# Fitting a minibinder to a SirA family protein

The site on this SirA family protein from Clostridia poses a problem of mixed chemistry. Methionine, proline and isoleucine form a nonpolar patch where a loop runs into a helix, while acids, lysines and serines lie close by. A binder has to cover the patch without stripping water from polar groups that it cannot supply with new partners.

Target sequence: MHEIDCLGDMCPIPIMKLKQCREIKEHGGQIKLVTDHSCVVESIGSYCRKMHLKMETVEPMNGIWELYITV

Starting minibinder, 93 residues: RSSRKRRLKREMLEVLREMAKVLPDDKEFKRFLNYILKQAGHSGGHSDDDSDEDFDESTVEAAVDYLFEEYDDDEDLLEVMLESFQRKLKKKK

Co-folded model of the target and the binder:
């Protein structure tokens, strides 16, 4: 499982990091993306729907989201 | 090329230029532009501690150029980015 640290990153940056992670498409693995922006959760969700990727979201702490994206 | 991509590029330039005018000191916007320029391999001095104006029109243009070169084959991703910027600008106006 590959982890992407997006704490403090504005919405477009997490999407860019996710797209650059080729493990999503080539290995059928799982990616963990960590963000502290709710708009990032919305943007990644929209992108995952367009790309037909499964996404699960958990909020382990108030204002911190972990996105688990599966190919 | 496709008119959708040309329209998306124009709209992204417009929204980011507007953000630079109305949100010049926004930490998230500054961080985004610095990240893009670093990803493009531009060591042109736009780091977290730059000495000049943080984000002028040339900086915005460089960021947009990078995004449309890097993600040339994914217009849906470019549209999601545009929408996120429009949402950010709309909240701060």
């Amino acid at each position: 499982m590959h982890e992407i640290d997006c704490l403090g990153d504005m919405c477009p940056i997490p999407i860019m990091k996710l797209k650059q992670c080729r493990e999503i498409k080539e290995h059928g693995g799982q990616i963990k993306l960590v963000t502290d922006h709710s708009c990032v959760v919305e943007s990644i969700g929209s992108y995952c729907r367009k790309m037909h990727l499964k996404m699960e979201t958990v909020e382990p702490m108030n204002g911190i989201w972990e996105l688990y994206i599966t190919v | 090329r496709s008119s959708r991509k040309r329209r998306l590029k124009r709209e992204m330039l417009e929204v980011l230029r507007e953000m630079a005018k109305v949100l010049p000191d926004d930490k998230e916007f500054k961080r985004f532009l610095n990240y893009i320029l670093k990803q493009a391999g531009h060591s042109g001095g736009h780091s977290d501690d730059d000495s000049d104006e943080d984000f002028d029109e040339s900086t915005v243009e460089a960021a947009v150029d990078y995004l449309f070169e890097e993600y040339d084959d994914d217009e849906d991703l470019l549209e999601v980015m545009l929408e996120s910027f429009q949402r950010k600008l709309k909240k701060k106006k």

All structures and changes in binding described here come from computer prediction, not from laboratory measurement. Each variant is made from the best design so far, called the parent, and is compared with it.

## Helix 3 and target M16

The change L67F ranks about the same as the parent and is not kept. Leucine at this position in binder helix 3 rests against target M16, and so does phenylalanine. The larger ring finds no new partner, although some contacts rearrange elsewhere.

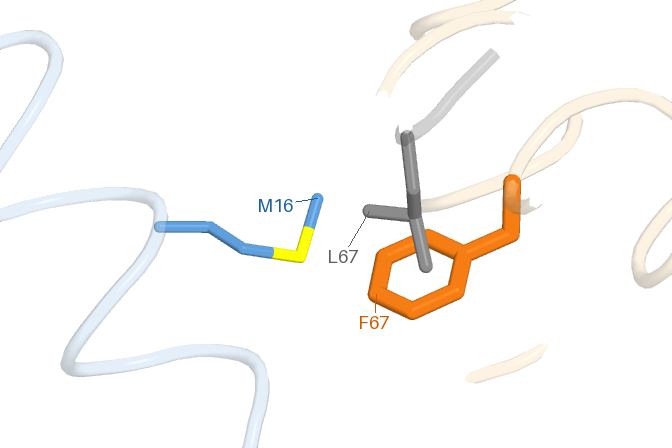
L67F beside target M16, with the old side chain in gray, the new one in orange and the target in blue. These views use one predicted model apiece and draw its polar contacts as dashes; the text goes by what most predictions agree on, which may be fewer bonds.

Y71T, a turn further along, is predicted to be tolerated, and the parent stays. Tyrosine lies against target M16 and K19, whereas the short threonine makes no lasting contact. Binder D74 also loses its salt bridge to target K19. New contacts may compensate, as binder Y66 meets target M16 and binder Q39 hydrogen-bonds to target Q20.

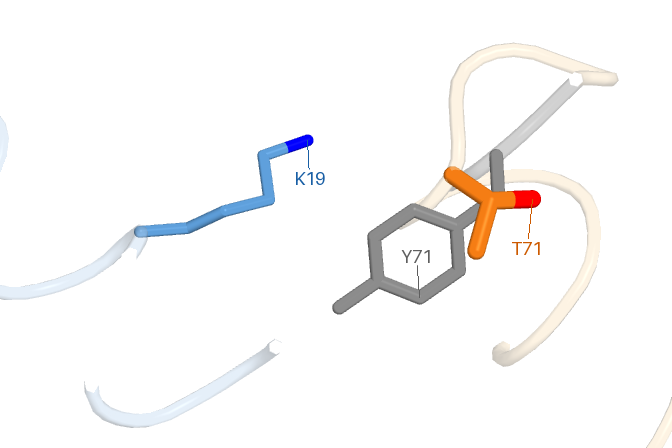
Y71T near target K19, with the old binder superimposed on the new pose.

## The face of helix 4

R87D comes out level in the prediction and is set aside. The arginine only grazes target E42 and S43, and aspartate has no persistent partner. Even a charge reversal seems to matter little where a side chain is so loosely engaged.

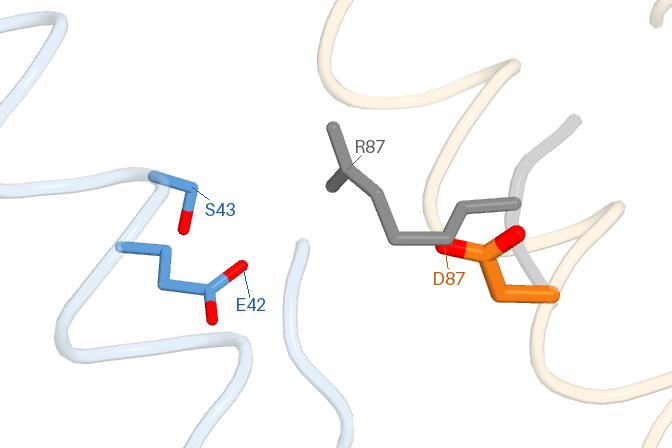
R87D with target E42 and S43.

L77Q+E83R is predicted to stabilize the complex and becomes the parent. Binder L77 lies against target I15, K19 and Y47, while glutamine instead hydrogen-bonds to both the side chain and the backbone of target S43. At position 83, an unengaged glutamate gives way to an arginine that forms a salt bridge with target E42.

The binder also shifts on the target, giving up contacts from its Y71 and D74 to target K19 and gaining a hydrogen bond from its Q39 to target Q20. Better pairing with the polar border plausibly explains the gain, but neither change can be credited separately.

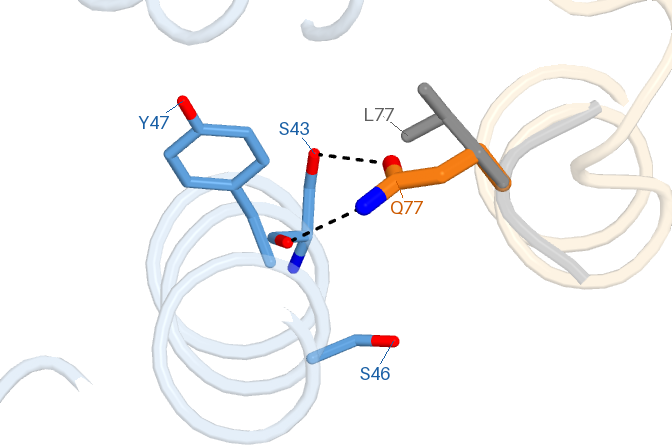
L77Q among target S43, S46 and Y47, with the old binder overlaid on the new pose.

F85W ranks far better and is carried forward. Phenylalanine touches target M10 and P12. Tryptophan keeps the contact with M10 and adds a hydrogen bond to the backbone of target C11. Its indole ring offers a broad nonpolar face together with an NH donor, which suits a loop presenting both hydrophobic side chains and backbone carbonyls. This is the likely source of the gain, perhaps helped by nearby repacking that brings binder M19, Y71 and M81 against target M10, P12 and C11, respectively.

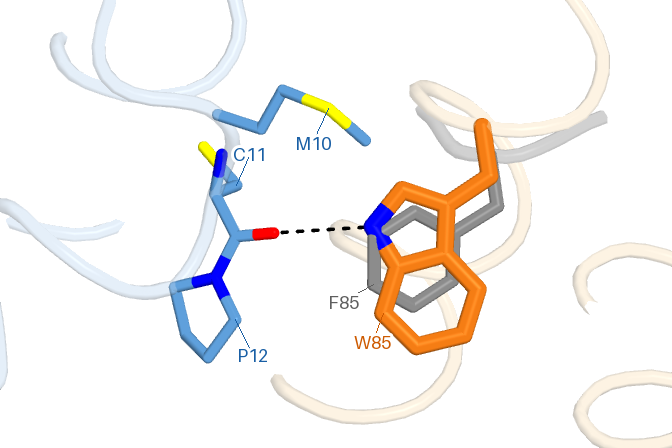
F85W beside target M10, C11 and P12.

V80I comes out ahead in the prediction and joins the parent. Valine already sits against target C39 and E42, and isoleucine, one carbon larger, reaches target S43 as well. The added carbon appears to fill spare room while preserving the existing fit.

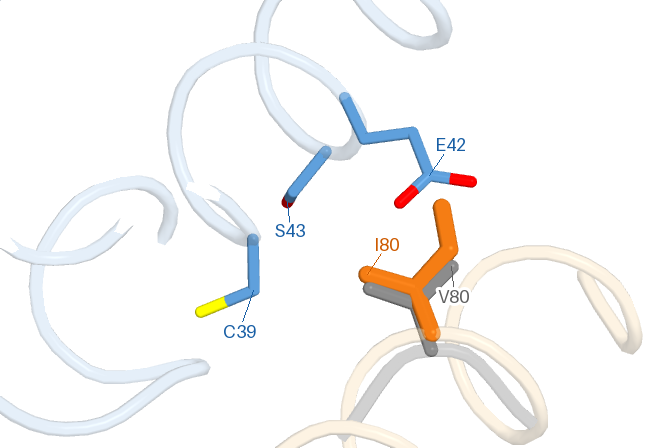
V80I with target C39, E42 and S43.

## Around the nonpolar patch

Y35F, in binder helix 2, ranks level with the parent and is not adopted. Both rings cover target I13, M16 and K17, but removing the hydroxyl removes a hydrogen bond to target Q20. The ring seems to do the useful work. A hydrogen bond can bring little net benefit when water could serve its partners equally well.

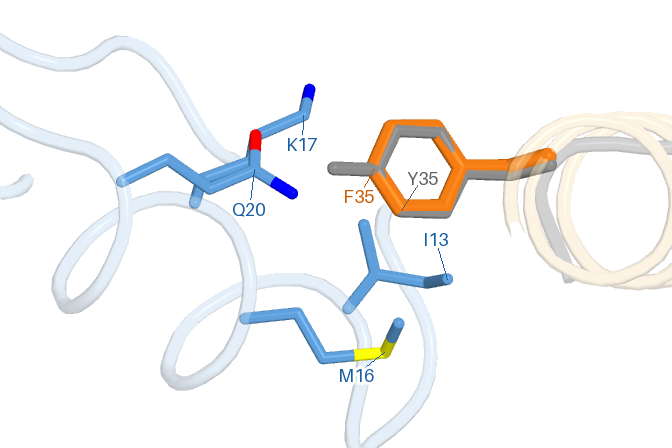
Y35F against target I13, M16, K17 and Q20.

Y66H is predicted to be tolerated, leaving the parent as it is. Tyrosine and histidine alike only brush target M16 from helix 3, so the smaller, more polar ring probably has little to disturb.

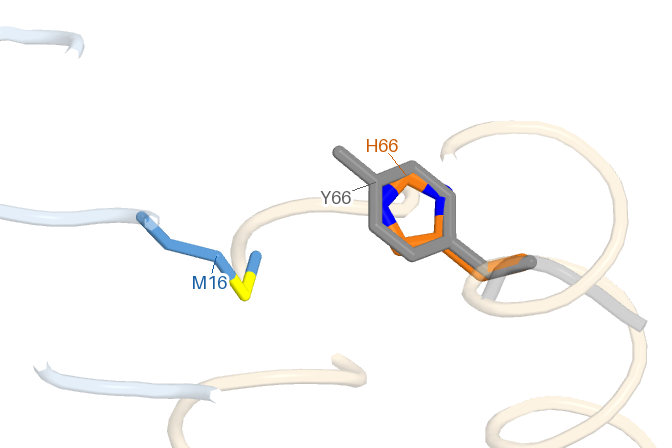
Y66H near target M16.

With F32M, the prediction is essentially unchanged, and the parent again stands. Phenylalanine in helix 2 contacts target M10 and I13, and the flexible methionine also reaches target P12. Elsewhere, binder I36 gains contact with that proline and the backbone of binder D73 bonds to target K50, but binder F29 leaves target M10 and binder Y71 leaves the proline. Such gains and losses may cancel.

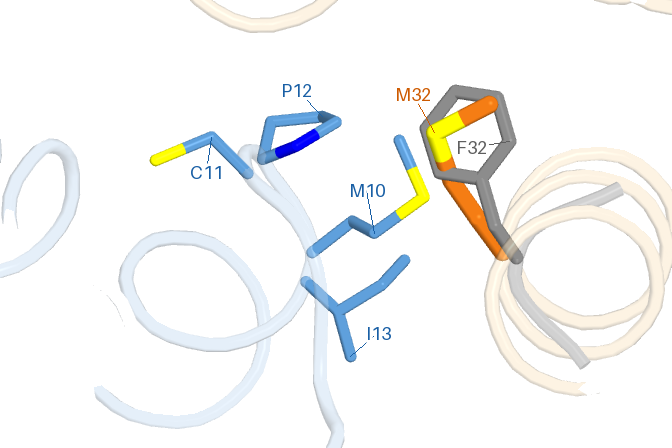
F32M beside target M10, C11, P12 and I13.

## The lysine rim and the target loop

D74E, in the binder loop before helix 4, ranks about the same and is not retained. Aspartate forms a salt bridge with target K50, and the longer glutamate pairs with target K19 too. The extra attraction may be offset by the cost of desolvating and ordering flexible charged groups.

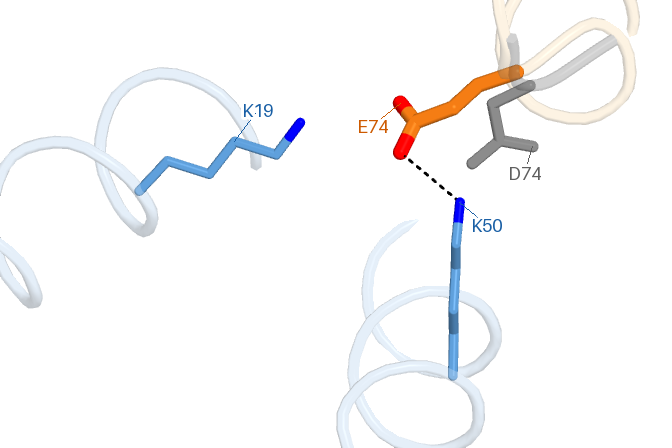
D74E with target K19 and K50.

E28I+F32L+W85V is predicted to destabilize the complex greatly and is discarded. Isoleucine at 28 still touches target M10 but loses the glutamate's contact with target G8 and its hydrogen bond to target H37. Leucine at 32 keeps target M10 and I13 and adds P12. Valine at 85 scarcely reaches target M10, and its side chain cannot bond to the backbone of target C11. Given the large effect of F85W, losing the indole is a likely cause, although this variant does not separate the three changes.

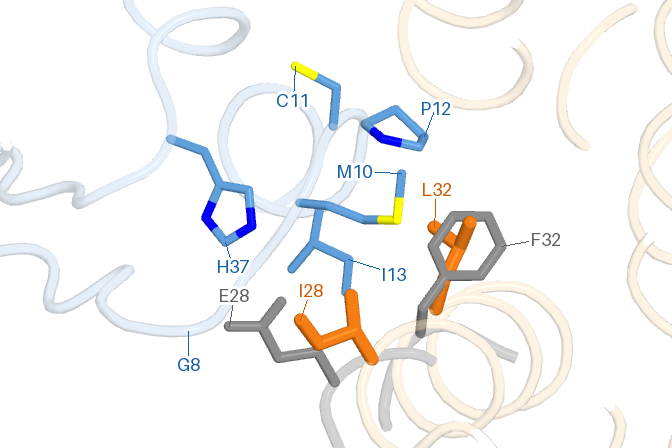
F32L and E28I with target G8, M10, C11, P12, I13 and H37.

F32M+Y71F+K88R is predicted to be advantageous and becomes the parent. Methionine at 32 again adds target P12 to its contacts, and arginine at 88 lies against target M10 as lysine does. At 71, tyrosine touches only target P12, whereas phenylalanine spreads across P12, I15 and M16. The neighbouring binder E70 gains a salt bridge and a backbone hydrogen bond to target K19.

A ring without a hydroxyl may settle more readily onto the nonpolar patch. Because F32M alone is neutral in the same parent, the gain seems to need at least one of the other changes, but it cannot be assigned to Y71F alone.

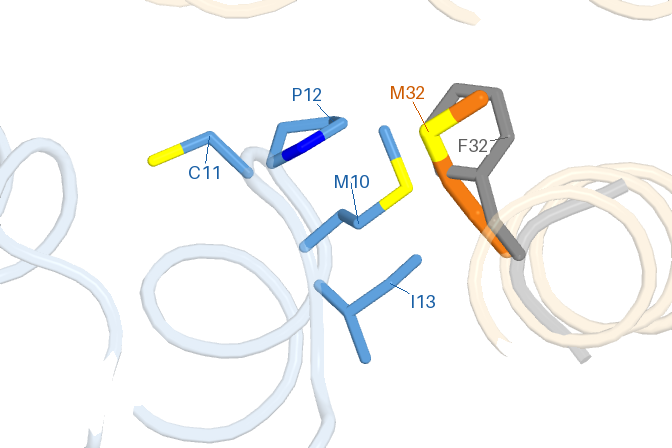
F32M in the combined variant, with target M10, C11, P12 and I13.

## Positions facing target S43 and Q20

Q77R comes out behind in the prediction, so glutamine stays. Arginine reaches more of the target, lying along I15, S43, S46 and Y47. It keeps the hydrogen bond to the target S43 backbone but trades the bond to that serine's side chain for one to target S46. It also brings a positive charge near target K50, while binder I36 loses contact with target M16. Repulsion and the altered bonding may outweigh the wider coverage.

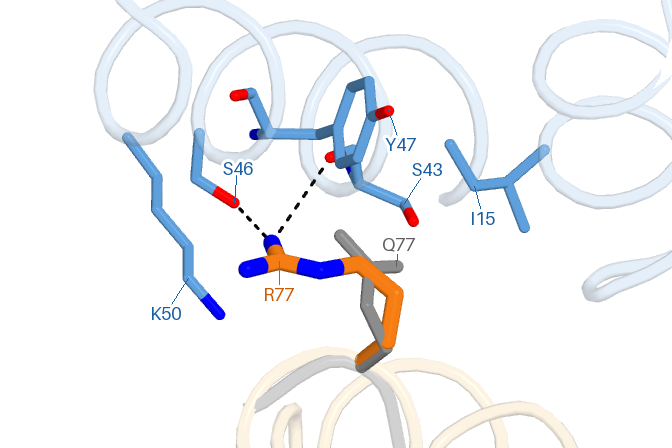
Q77R among target I15, S43, S46, Y47 and K50.

Q39M+Y66F+L67F ranks worse and is dropped. Methionine at 39 preserves contact with target M16 but loses the glutamine's hydrogen bond to target Q20. Either ring at 66 rests on target M16. Phenylalanine at 67 settles on target P12, which leucine only skims, while binder M32 loses that proline and binder E70 loses its backbone bond to target K19. Lost hydrogen bonds or crowding near the proline could be responsible, and the changes cannot be judged individually.

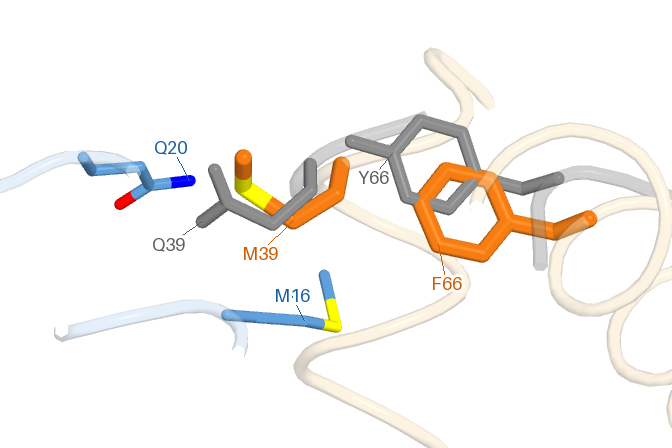
Q39M and Y66F with target M16 and Q20.

Y35F, now made in the current parent, comes out even in the prediction and is not kept. Once more the bond to target Q20 disappears while the ring stays on target I13, M16 and K17. The same outcome in two backgrounds supports the inference that the hydroxyl is dispensable.

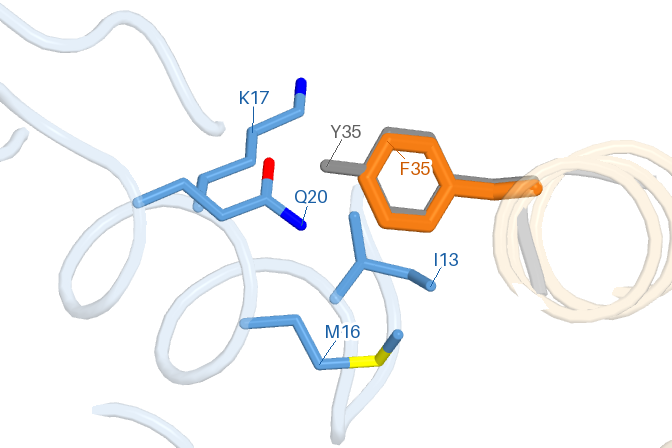
Y35F beside target I13, M16, K17 and Q20.

Y35F+I36V+S51P is predicted to be tolerated and does not replace the parent. Phenylalanine at 35 behaves as before. Shortening isoleucine to valine at 36 turns packing against target M16 into glancing contact with target P12 and M16. Position 51, in a binder loop, has no regular partner as either serine or proline. Binder F71 also leaves target P12, and binder M81 leaves target C11. The contacts do not clearly explain why these losses cost so little.

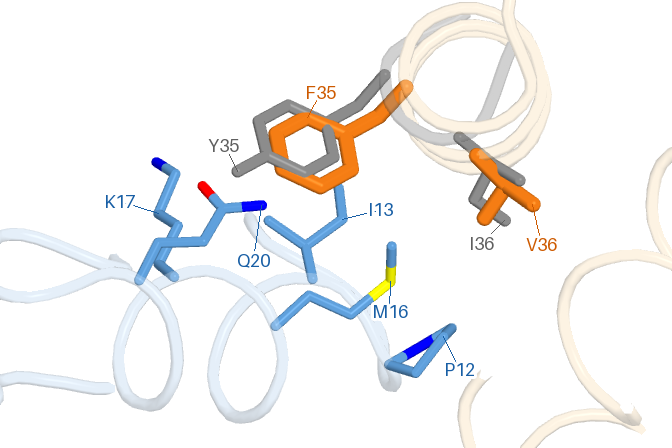
Y35F and I36V with target P12, I13, M16, K17 and Q20.

## The edge near target H37

E28T ranks about the same, and the parent is retained. Threonine stays against target M10 but gives up the glutamate's contact with target G8 and hydrogen bond to target H37. It also removes a negative charge from beside target D36, so the loss of an attraction may be balanced by relief from a repulsion.

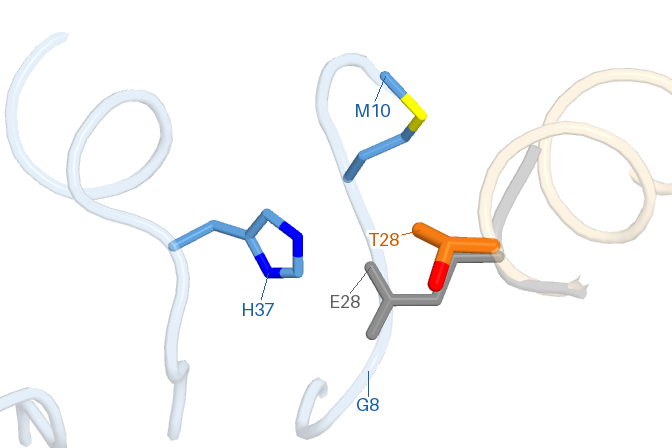
E28T with target G8, M10 and H37.

## What the whole interface asks of a binder

The best design carries F32M+Y71F+L77Q+V80I+E83R+F85W+K88R and ranks far better than the start in the prediction.

Final sequence: RSSRKRRLKREMLEVLREMAKVLPDDKEFKRMLNYILKQAGHSGGHSDDDSDEDFDESTVEAAVDYLFEEFDDDEDQLEIMLRSWQRRLKKKK

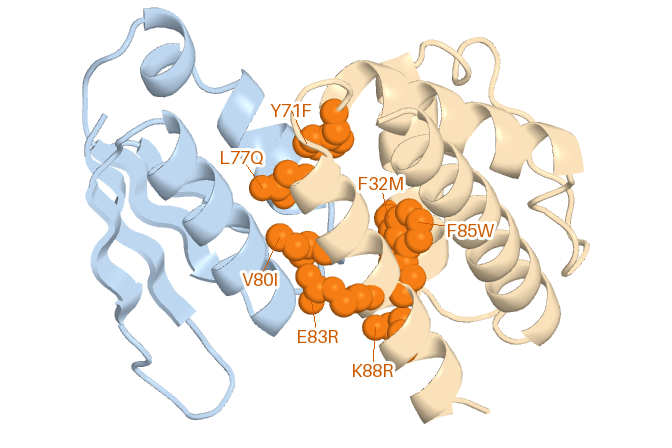
The final complex, with the target in pale blue, the binder in pale orange and the side chains that differ from the start as orange spheres.

The predictions most clearly favor tryptophan at binder position 85, where a large ring can hydrogen-bond to the backbone of target C11. Along the same helix they favor isoleucine at 80 against target E42 and S43. They also favor, as a pair, a neutral amide at 77 for target S43 and a positive side chain at 83 for target E42.

Over the target's nonpolar patch of M10, P12, I13, I15 and M16, the preferred combination is methionine at binder position 32, phenylalanine at 71 and arginine at 88, with either tyrosine or phenylalanine at 35. Around it, the modelled interface pairs binder R31 with target D9, binder Q39 with target Q20, and binder E70 and D74 with target K19 and K50.

The predictions disfavor arginine at 77, near target K50. They also disfavor a small residue at 85 combined with aliphatic replacements at 28 and 32, and the loss of the amide at 39 combined with phenylalanines at 66 and 67. Added bulk or another salt bridge is no assurance of a predicted gain, so the better guide is how well each side chain matches the shape, charge and hydrogen-bonding groups of the surface it faces.